# Side-chain recognition between a minibinder and a Tir chaperone family protein

The target is a Tir chaperone family protein from Verrucomicrobiota.

Target sequence: MSISILKGLLSAFGKQIGLGNLEPDSDGYCCLAVDEKLIVHVKYDADKESLIFLSKIGEMPAGYLNVYKKLLVVNGNSEETYNGVFAKAVDSNEITFAVQNPIDKLDYPRFEDTLKNFINTVEKWMQQLPELGRDFGDEDMDESSNESDLGDVGEMPFMRV

Starting binder sequence: SLSEEEKKEKVSKAKKIAAEEIKEYGIDNEEFSESVIKATEELVKEYLEKNPDKSKLFIPLGDAVFDLSLKYGIPGFKVGFMNSLLQKISKELN

Backbone model:
Amino acid sequence: MSISILKGLLSAFGKQIGLGNLEPDSDGYCCLAVDEKLIVHVKYDADKESLIFLSKIGEMPAGYLNVYKKLLVVNGNSEETYNGVFAKAVDSNEITFAVQNPIDKLDYPRFEDTLKNFINTVEKWMQQLPELGRDFGDEDMDESSNESDLGDVGEMPFMRV
Amino acid sequence: SLSEEEKKEKVSKAKKIAAEEIKEYGIDNEEFSESVIKATEELVKEYLEKNPDKSKLFIPLGDAVFDLSLKYGIPGFKVGFMNSLLQKISKELN
């Protein structure tokens, strides 16, 4: 039932943008290429009855603790991310961004708006992620010295556990 | 669970699917073709060994095909190619 909702939404979207037969597979998965800029993974989660948009933002750059701090701040601001979440892939240094919406809340206009906002957010952060890694000295006293000032383990925040 | 022979057969079929889809979509670039087939082989092998959620195969495969299309200047384009490849691989792995 709920995969048929996704099928209807993707079919309408494909016709709107001239792609024709845009369909999910039997597991509720589809991908969308956006003008040689990025790929959007579209997945239906049957357990949560939710539609997921997911894209790779990039690899974790140098200065990873500062990057994590800034992404955590952004994750806390749902309006900036349109209720999306940045995450690190479990088995790699890949940074991802994902948005999840209950499928029963999505008509076509809302689907289209959610997808547009998702794409714009991903494009923004694909450009900004490397800059976060290069920006070691912009904060006065909290940035790299916070790694040693925390008193924990400054170099390995997630890999030790 | 699948035997090693069954895994080899599924990997071989997945590689064949990739080669056939590249040809069907008229993609005439040898390095792109070889790279997509290699990525398909590696990712399907990893999937069959670890037996994870199919999204852990399809997301990195879609990313790899897209990145390769950018690298080799394939119009990139034909969303139908990526989805057709992934749908046929999904069917083979069911």
């Amino acid at each position: 039932m709920s995969i048929s909702i996704l099928k209807g939404l993707l079919s309408a979207f494909g016709k709107q943008i001239g792609l024709g037969n845009l369909e999910p597979d039997s597991d509720g998965y589809c991908c969308l290429a956006v003008d040689e800029k990025l790929i959007v993974h579209v997945k239906y989660d049957a357990d949560k009855e939710s539609l997921i948009f997911l894209s790779k933002i990039g690899e974790m750059p140098a200065g990873y603790l500062n990057v994590y701090k800034k992404l955590l701040v952004v994750n806390g601001n749902s309006e900036e991310t349109y209720n999306g979440v940045f995450a690190k892939a479990v088995d790699s240094n890949e940074i991802t961004f994902a948005v999840q919406n209950p499928i029963d809340k999505l008509d076509y206009p809302r689907f289209e708006d959610t997808l547009k906002n998702f794409i714009n957010t991903v494009e923004k952060w694909m450009q900004q992620l490397p800059e976060l890694g290069r920006d070691f000295g912009d904060e006065d006293m909290d940035e790299s010295s916070n790694e040693s000032d925390l008193g924990d383990v400054g170099e390995m925040p997630f890999m030790r556990v | 669970s699948l035997s090693e022979e069954e895994k080899k057969e599924k990997v071989s079929k997945a590689k064949k699917i990739a080669a056939e889809e590249i040809k069907e979509y008229g993609i005439d670039n040898e390095e792109f073709s070889e790279s997509v087939i290699k990525a398909t082989e590696e990712l399907v092998k990893e999937y069959l060994e670890k037996n994870p959620d199919k999204s852990k195969l399809f997301i990195p495969l879609g990313d790899a095909v897209f990145d390769l299309s950018l690298k080799y200047g394939i119009p990139g384009f034909k969303v139908g190619f990526m989805n057709s490849l992934l749908q046929k691989i999904s069917k083979e792995l069911n």

All structures and outcomes here are computed rather than measured, with each effect inferred by comparing predicted interfaces.

## Helix 4 and the target strand around C31

For the binder carrying N83L, on helix 4, the predicted association with the target is strongly disfavored relative to the starting design, which serves as the template. The binder's N83 forms a hydrogen bond to the backbone of target C31. Leucine is similar in size but has no polar group to make that bond, and the variant cannot be placed on the target with confidence. The likely lesson is that an exposed stretch of strand backbone needs a polar partner. N83 is kept.

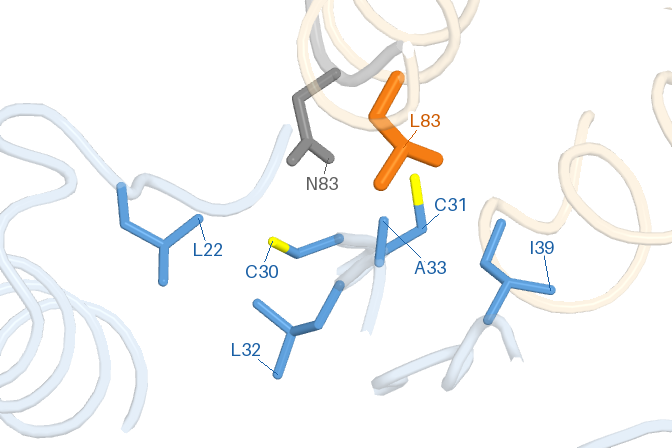
N83L beside target C30, C31 and L32, with the variant laid onto the earlier pose, the old side chain in gray, the new one in orange and target residues in blue. Dashes in these pictures mark polar contacts in a single prediction; the text goes by what most predictions agree on, which may be fewer bonds.

V79T, one turn earlier on helix 4, makes the modelled hold on the target much tighter than the template's. The binder's V79 only grazes target L19 and A33. T79 settles against target L19 and L32 and forms a hydrogen bond to the backbone of A33. Threonine keeps the branched shape of valine while exchanging a methyl for a hydroxyl, so it can plausibly serve both the nonpolar side chains and the polar backbone here. This variant becomes the template.

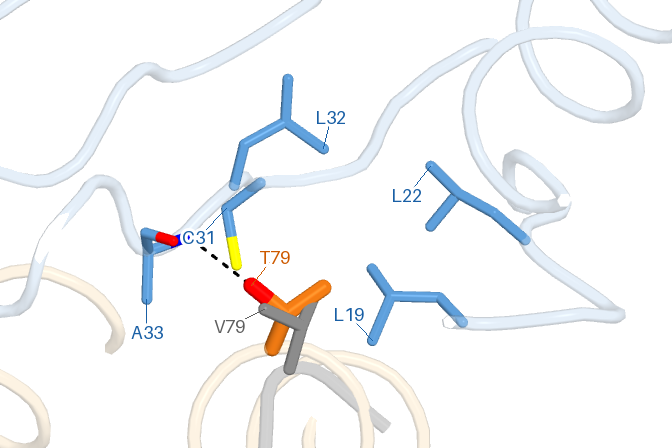
V79T with target L19, L32 and A33.

T79M, at the same position, is predicted to be strongly affinity-reducing. Methionine still lies against target L19 and L32 and also rests on A33, but the backbone hydrogen bond is gone. The neighboring salt bridge from binder K78 to target E36 disappears too. Since both valine and methionine fare much worse than threonine, the hydroxyl appears to matter more than added nonpolar surface. T79 stays.

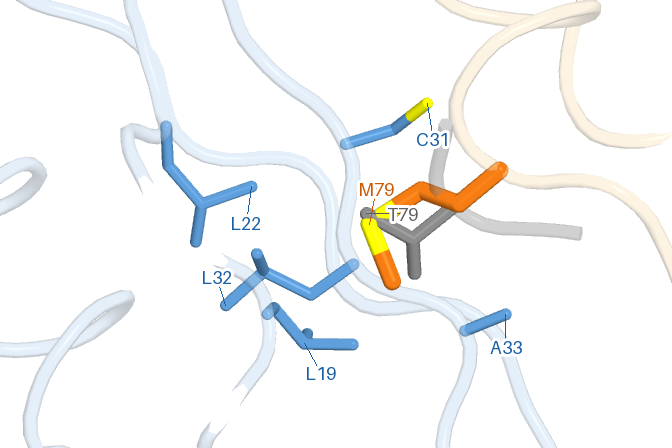
T79M with target L19, L32 and A33.

## Helix 3 and its charged neighbors

The calculation for K54A, on helix 3, gives much weaker binding than for the template. The binder's K54 forms a salt bridge with target D27 in the starting design but only brushes it in the template, and A54 has no persistent contact. So small a change in contacts does not account for so large a loss. The positive charge may help at a distance, near an acidic target loop, but that is conjecture. K54 is retained.

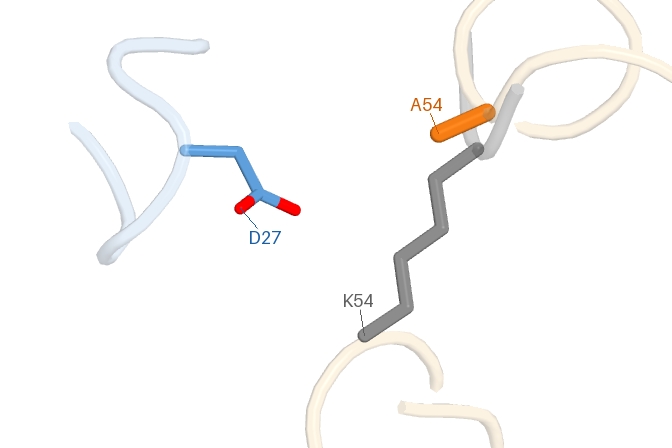
K54A near target D27.

The variant D63E/D67R/P75D, with two edits on helix 3 and one in the following loop, is expected to bind far worse. In the template, binder D63 forms a hydrogen bond with target H41, D67 forms a salt bridge with target K56, and P75 lightly touches target E36. The variant has no reliable docked position. Arginine at 67 would face a lysine with like charge, aspartate at 75 would approach a glutamate, and the longer acid at 63 could disturb the bond to H41. Any of these might contribute, and none of the edits is kept.

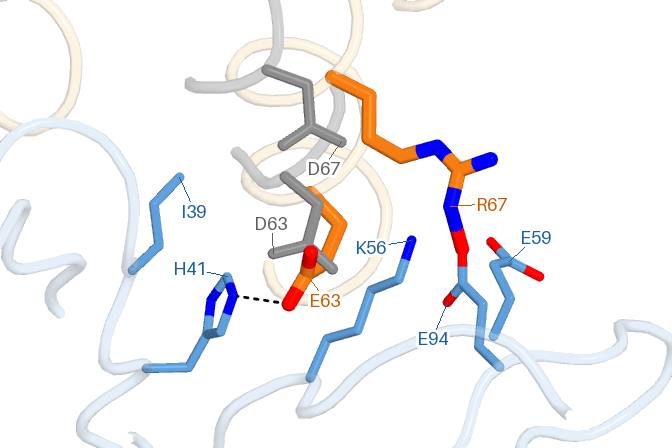
D63E and D67R with target H41, K56 and E94.

## The binder's loop and C terminus

With F77N, in the loop leading into helix 4, the predicted association is favored over that of the template. The binder's F77 has no lasting contact with the target, and N77 makes only a glancing one with target L19. The contacts do not explain the gain, although a small polar residue may suit this loop better than an aromatic ring with no partner on the target. The edit joins V79T in the template.

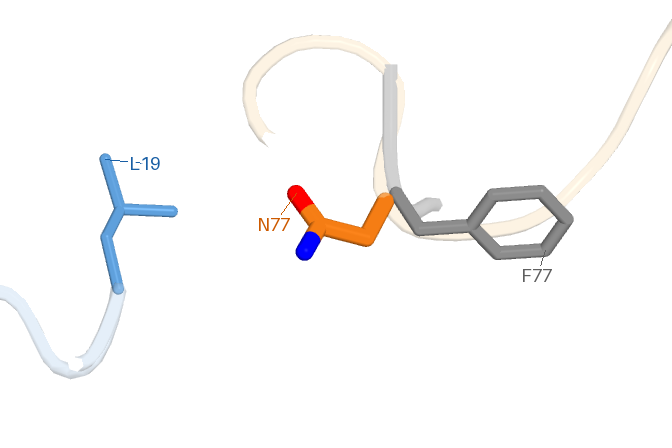
F77N near target L19.

N94H, at the binder's last residue, leaves the computed hold much looser. N94 just reaches target S26, whereas H94 forms a hydrogen bond with it. The contacts offer no reason for the loss, and they show that an added hydrogen bond is no guarantee of a better design. The template keeps N94.

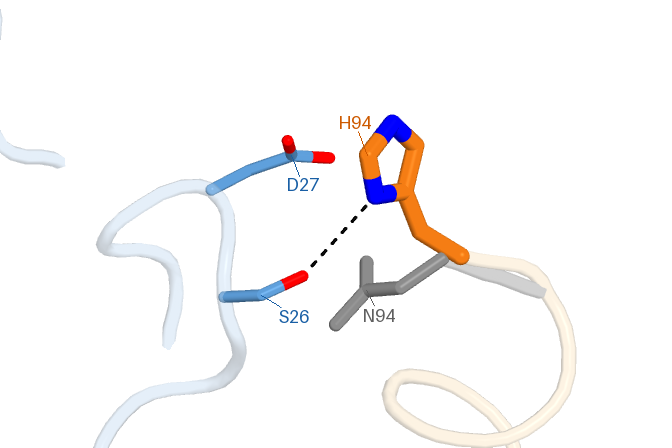
N94H near target S26 and D27, with the old binder laid onto the new pose.

## Both helices around target Y29 and H41

F58K/G62A/M82I, spanning helices 3 and 4, is classed by the prediction as affinity-enhancing. The binder's F58 rests on target Y29. K58 preserves that contact and adds salt bridges to target D25 and D27, as suits a side chain with a hydrocarbon stem and a charged tip. Binder G62 skims target I39 and H41, and A62, a better helix former, extends these light contacts to Y29 and C31.

There are losses as well. Binder M82 contacts target C31 and I39, while I82 retains only C31, and binder Q87 gives up its contact with target D25 and its hydrogen bond to the backbone of E23. The new salt bridges are an appealing explanation for the net gain, but no variant separates the three edits. All three enter the template.

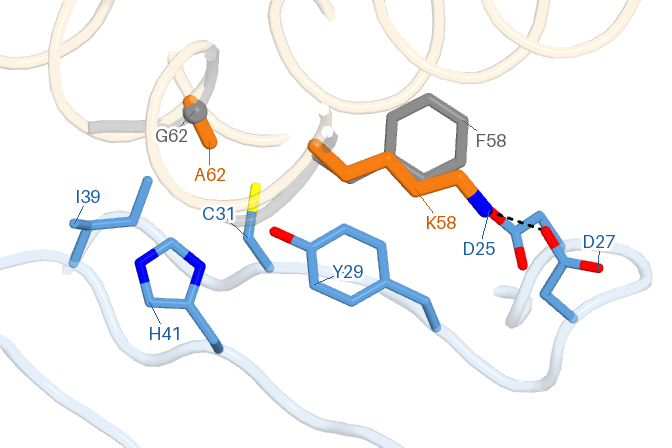
F58K and G62A with target D25, D27, Y29, C31, I39 and H41.

Much weaker binding is computed for D63H/N83D/S90G, which also alters both helices. Locally, binder H63 looks suitable: it keeps the hydrogen bond to target H41, replaces the like-charge approach of D63 to target E94 with a hydrogen bond, and leans on target K56. Binder G90 loses only the faint contact of S90 with target D27.

The larger change surrounds binder position 83, where aspartate no longer touches target C30 or bonds to the backbone of C31. Binder T79 loses target L32 and A33, and binder I82 loses C31. Binder residues 81 to 83 instead form backbone hydrogen bonds with the target's terminal V161, and binder E46 comes near the like charge of target D91. Helix 4 thus appears to lose its grip on the strand. N83D is a plausible cause, since aspartate lacks the amide hydrogen-bond donor of asparagine, but it is not tested alone. The template is unchanged.

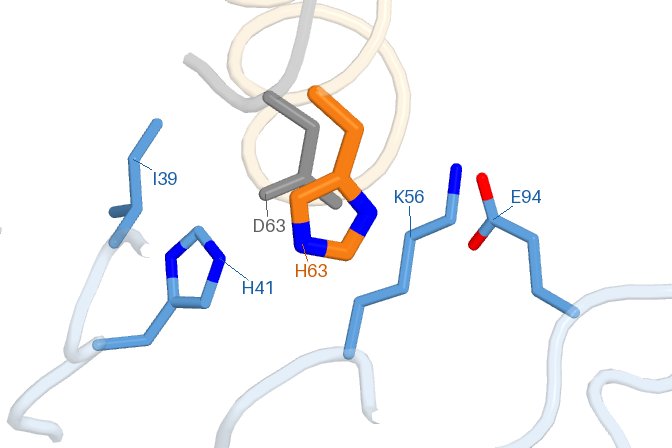
D63H with target H41, K56 and E94.

## Helix 3 along target residues 36 to 41

The L70N variant, on helix 3, is predicted to bind about as well as the template. The binder's L70 lies against target E36. N70 maintains this contact and adds a hydrogen bond to the E36 backbone, while binder Q87 regains its contact with target D25. The new bond may simply offset the cost of taking a polar group out of water. L70 remains in the template.

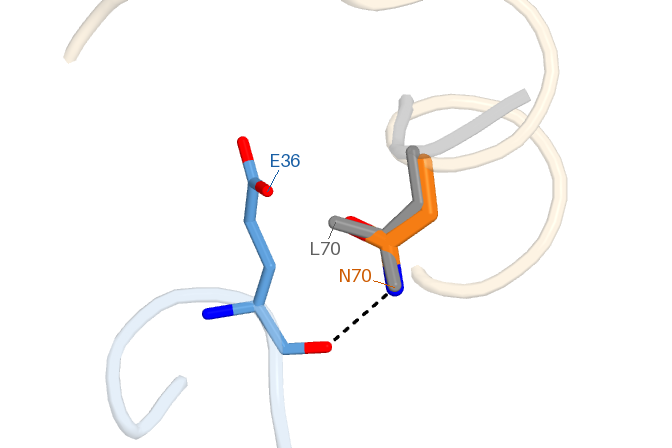
L70N beside target E36.

For I59D/D63Q/F66R, all on helix 3, the modelled association is heavily disfavored. In the template, binder I59 and D63 meet target H41 through nonpolar contact and a hydrogen bond, respectively, and binder F66 nestles among target A33, E36, K37, L38 and I39. No trustworthy arrangement emerges for the variant. Replacing two nonpolar contact residues with charged ones probably undermines this face of the helix, though the share of each edit is unknown. None is carried forward.

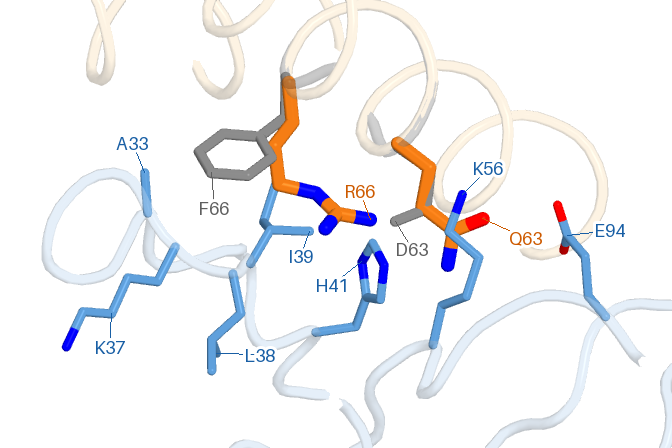
F66R and D63Q with target A33, L38, I39 and H41, the variant laid onto the earlier pose.

## The rings at the interface and their neighbors

L86H, on helix 4, leaves the predicted hold essentially as it was. Histidine sits against target Y29 just as leucine does, and binder I59 and Q87 pick up contacts with target Y29 and D25, respectively. The tyrosine seems to accept either an aliphatic group or a polar ring as its neighbor. The template retains L86.

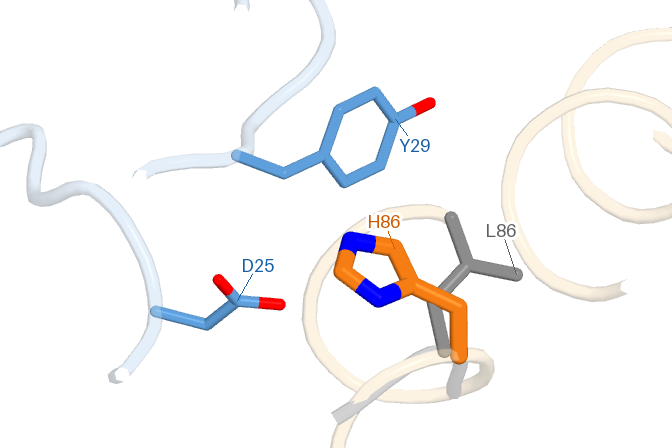
L86H with target D25 and Y29.

F66Y, on helix 3, is computed to be roughly affinity-neutral. Binder Y66 keeps the ring's contacts with target A33, L38 and I39, gives up nonpolar contact with E36 and K37, and forms hydrogen bonds to the backbone of K37 and L38. The exchange appears to balance, suggesting that the shared aromatic ring does most of the work. F66 is kept.

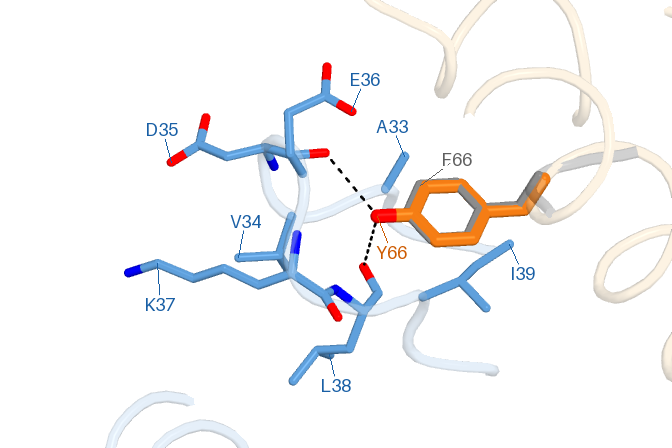
F66Y with target A33, E36, K37, L38 and I39.

The prediction for L70M, one turn further along, is essentially unaltered binding. Binder M70 rests on target E36 as L70 does. With leucine, asparagine and methionine all faring alike, this position seems to need little more than a medium-sized side chain. L70 again stays.

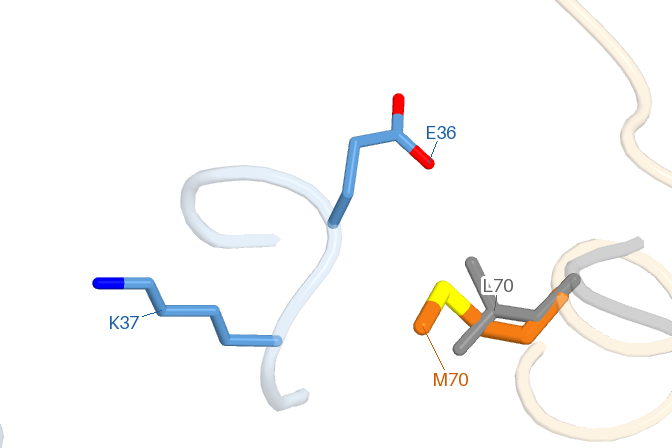
L70M beside target E36 and K37.

## Polar positions on both helices

The K54E/D67E/N83K variant is expected to bind far worse than the template, and its placement on the target is uncertain. On the binder's helix 3, K54E puts a negative charge near target D27, and D67E lengthens the acid paired with target K56. On helix 4, N83K replaces the compact amide that touches target C30 and bonds to the C31 backbone with a long, charged chain. The losses seen for K54A and N83L alone make those two positions suspects, but the effects cannot be separated here. The edits are not adopted.

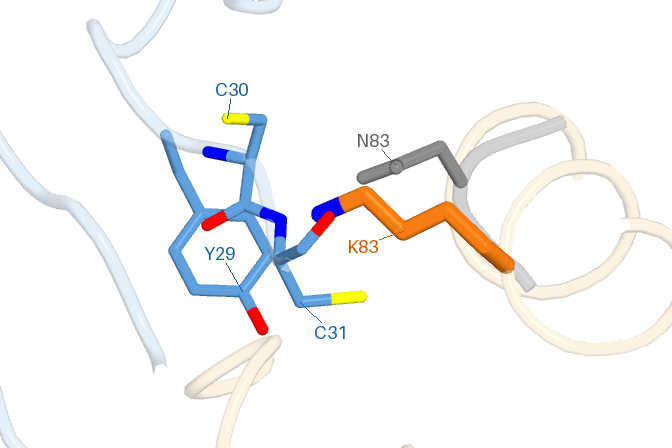
N83K with target Y29, C30 and C31, the variant laid onto the earlier pose.

## The complex as a whole

The best design carries F58K/G62A/F77N/V79T/M82I. It is predicted to bind far better than the starting design, and its interface is modelled with confidence.

Final binder sequence: SLSEEEKKEKVSKAKKIAAEEIKEYGIDNEEFSESVIKATEELVKEYLEKNPDKSKLKIPLADAVFDLSLKYGIPGNKTGFINSLLQKISKELN

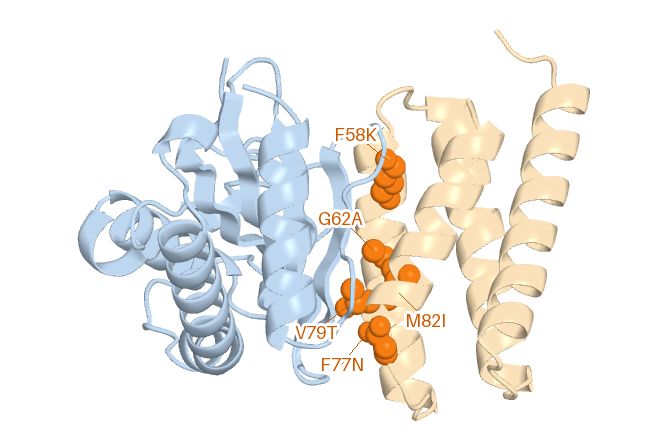
The whole final complex, with the target in pale blue, the binder in pale orange and side chains that differ from the start as orange spheres.

The predictions favor, above all, compact polar side chains on the binder's helix 4 that bond to the target's strand backbone: T79 to A33 and N83 to C31. The nonpolar residues tried at either position fare much worse. Around these anchors, binder I82 covers target C31, binder L86 meets target Y29, and binder K78 pairs with target E36.

On helix 3, the favored design has an aromatic ring at 66 against target A33, L38 and I39, with I59 and D63 at target H41 and D67 opposite target K56. Lysines at binder 54 and 58 suit the target's acidic D25–D27 loop, although K58 is supported only together with A62 and I82. Binder positions 70 and 86 tolerate the alternatives tried, and loop position 77 does better with asparagine than with phenylalanine.

The predictions argue against removing the backbone-bonding groups at binder 79 and 83, dropping the lysine at 54, or placing histidine at 94. Combined edits that introduce charge at binder 59 and 66, or set like charges against each other, also fare poorly. Extra hydrogen bonds at 66, 70 and 94 bring no predicted gain, so the ones to protect are those to the target's C31–A33 strand.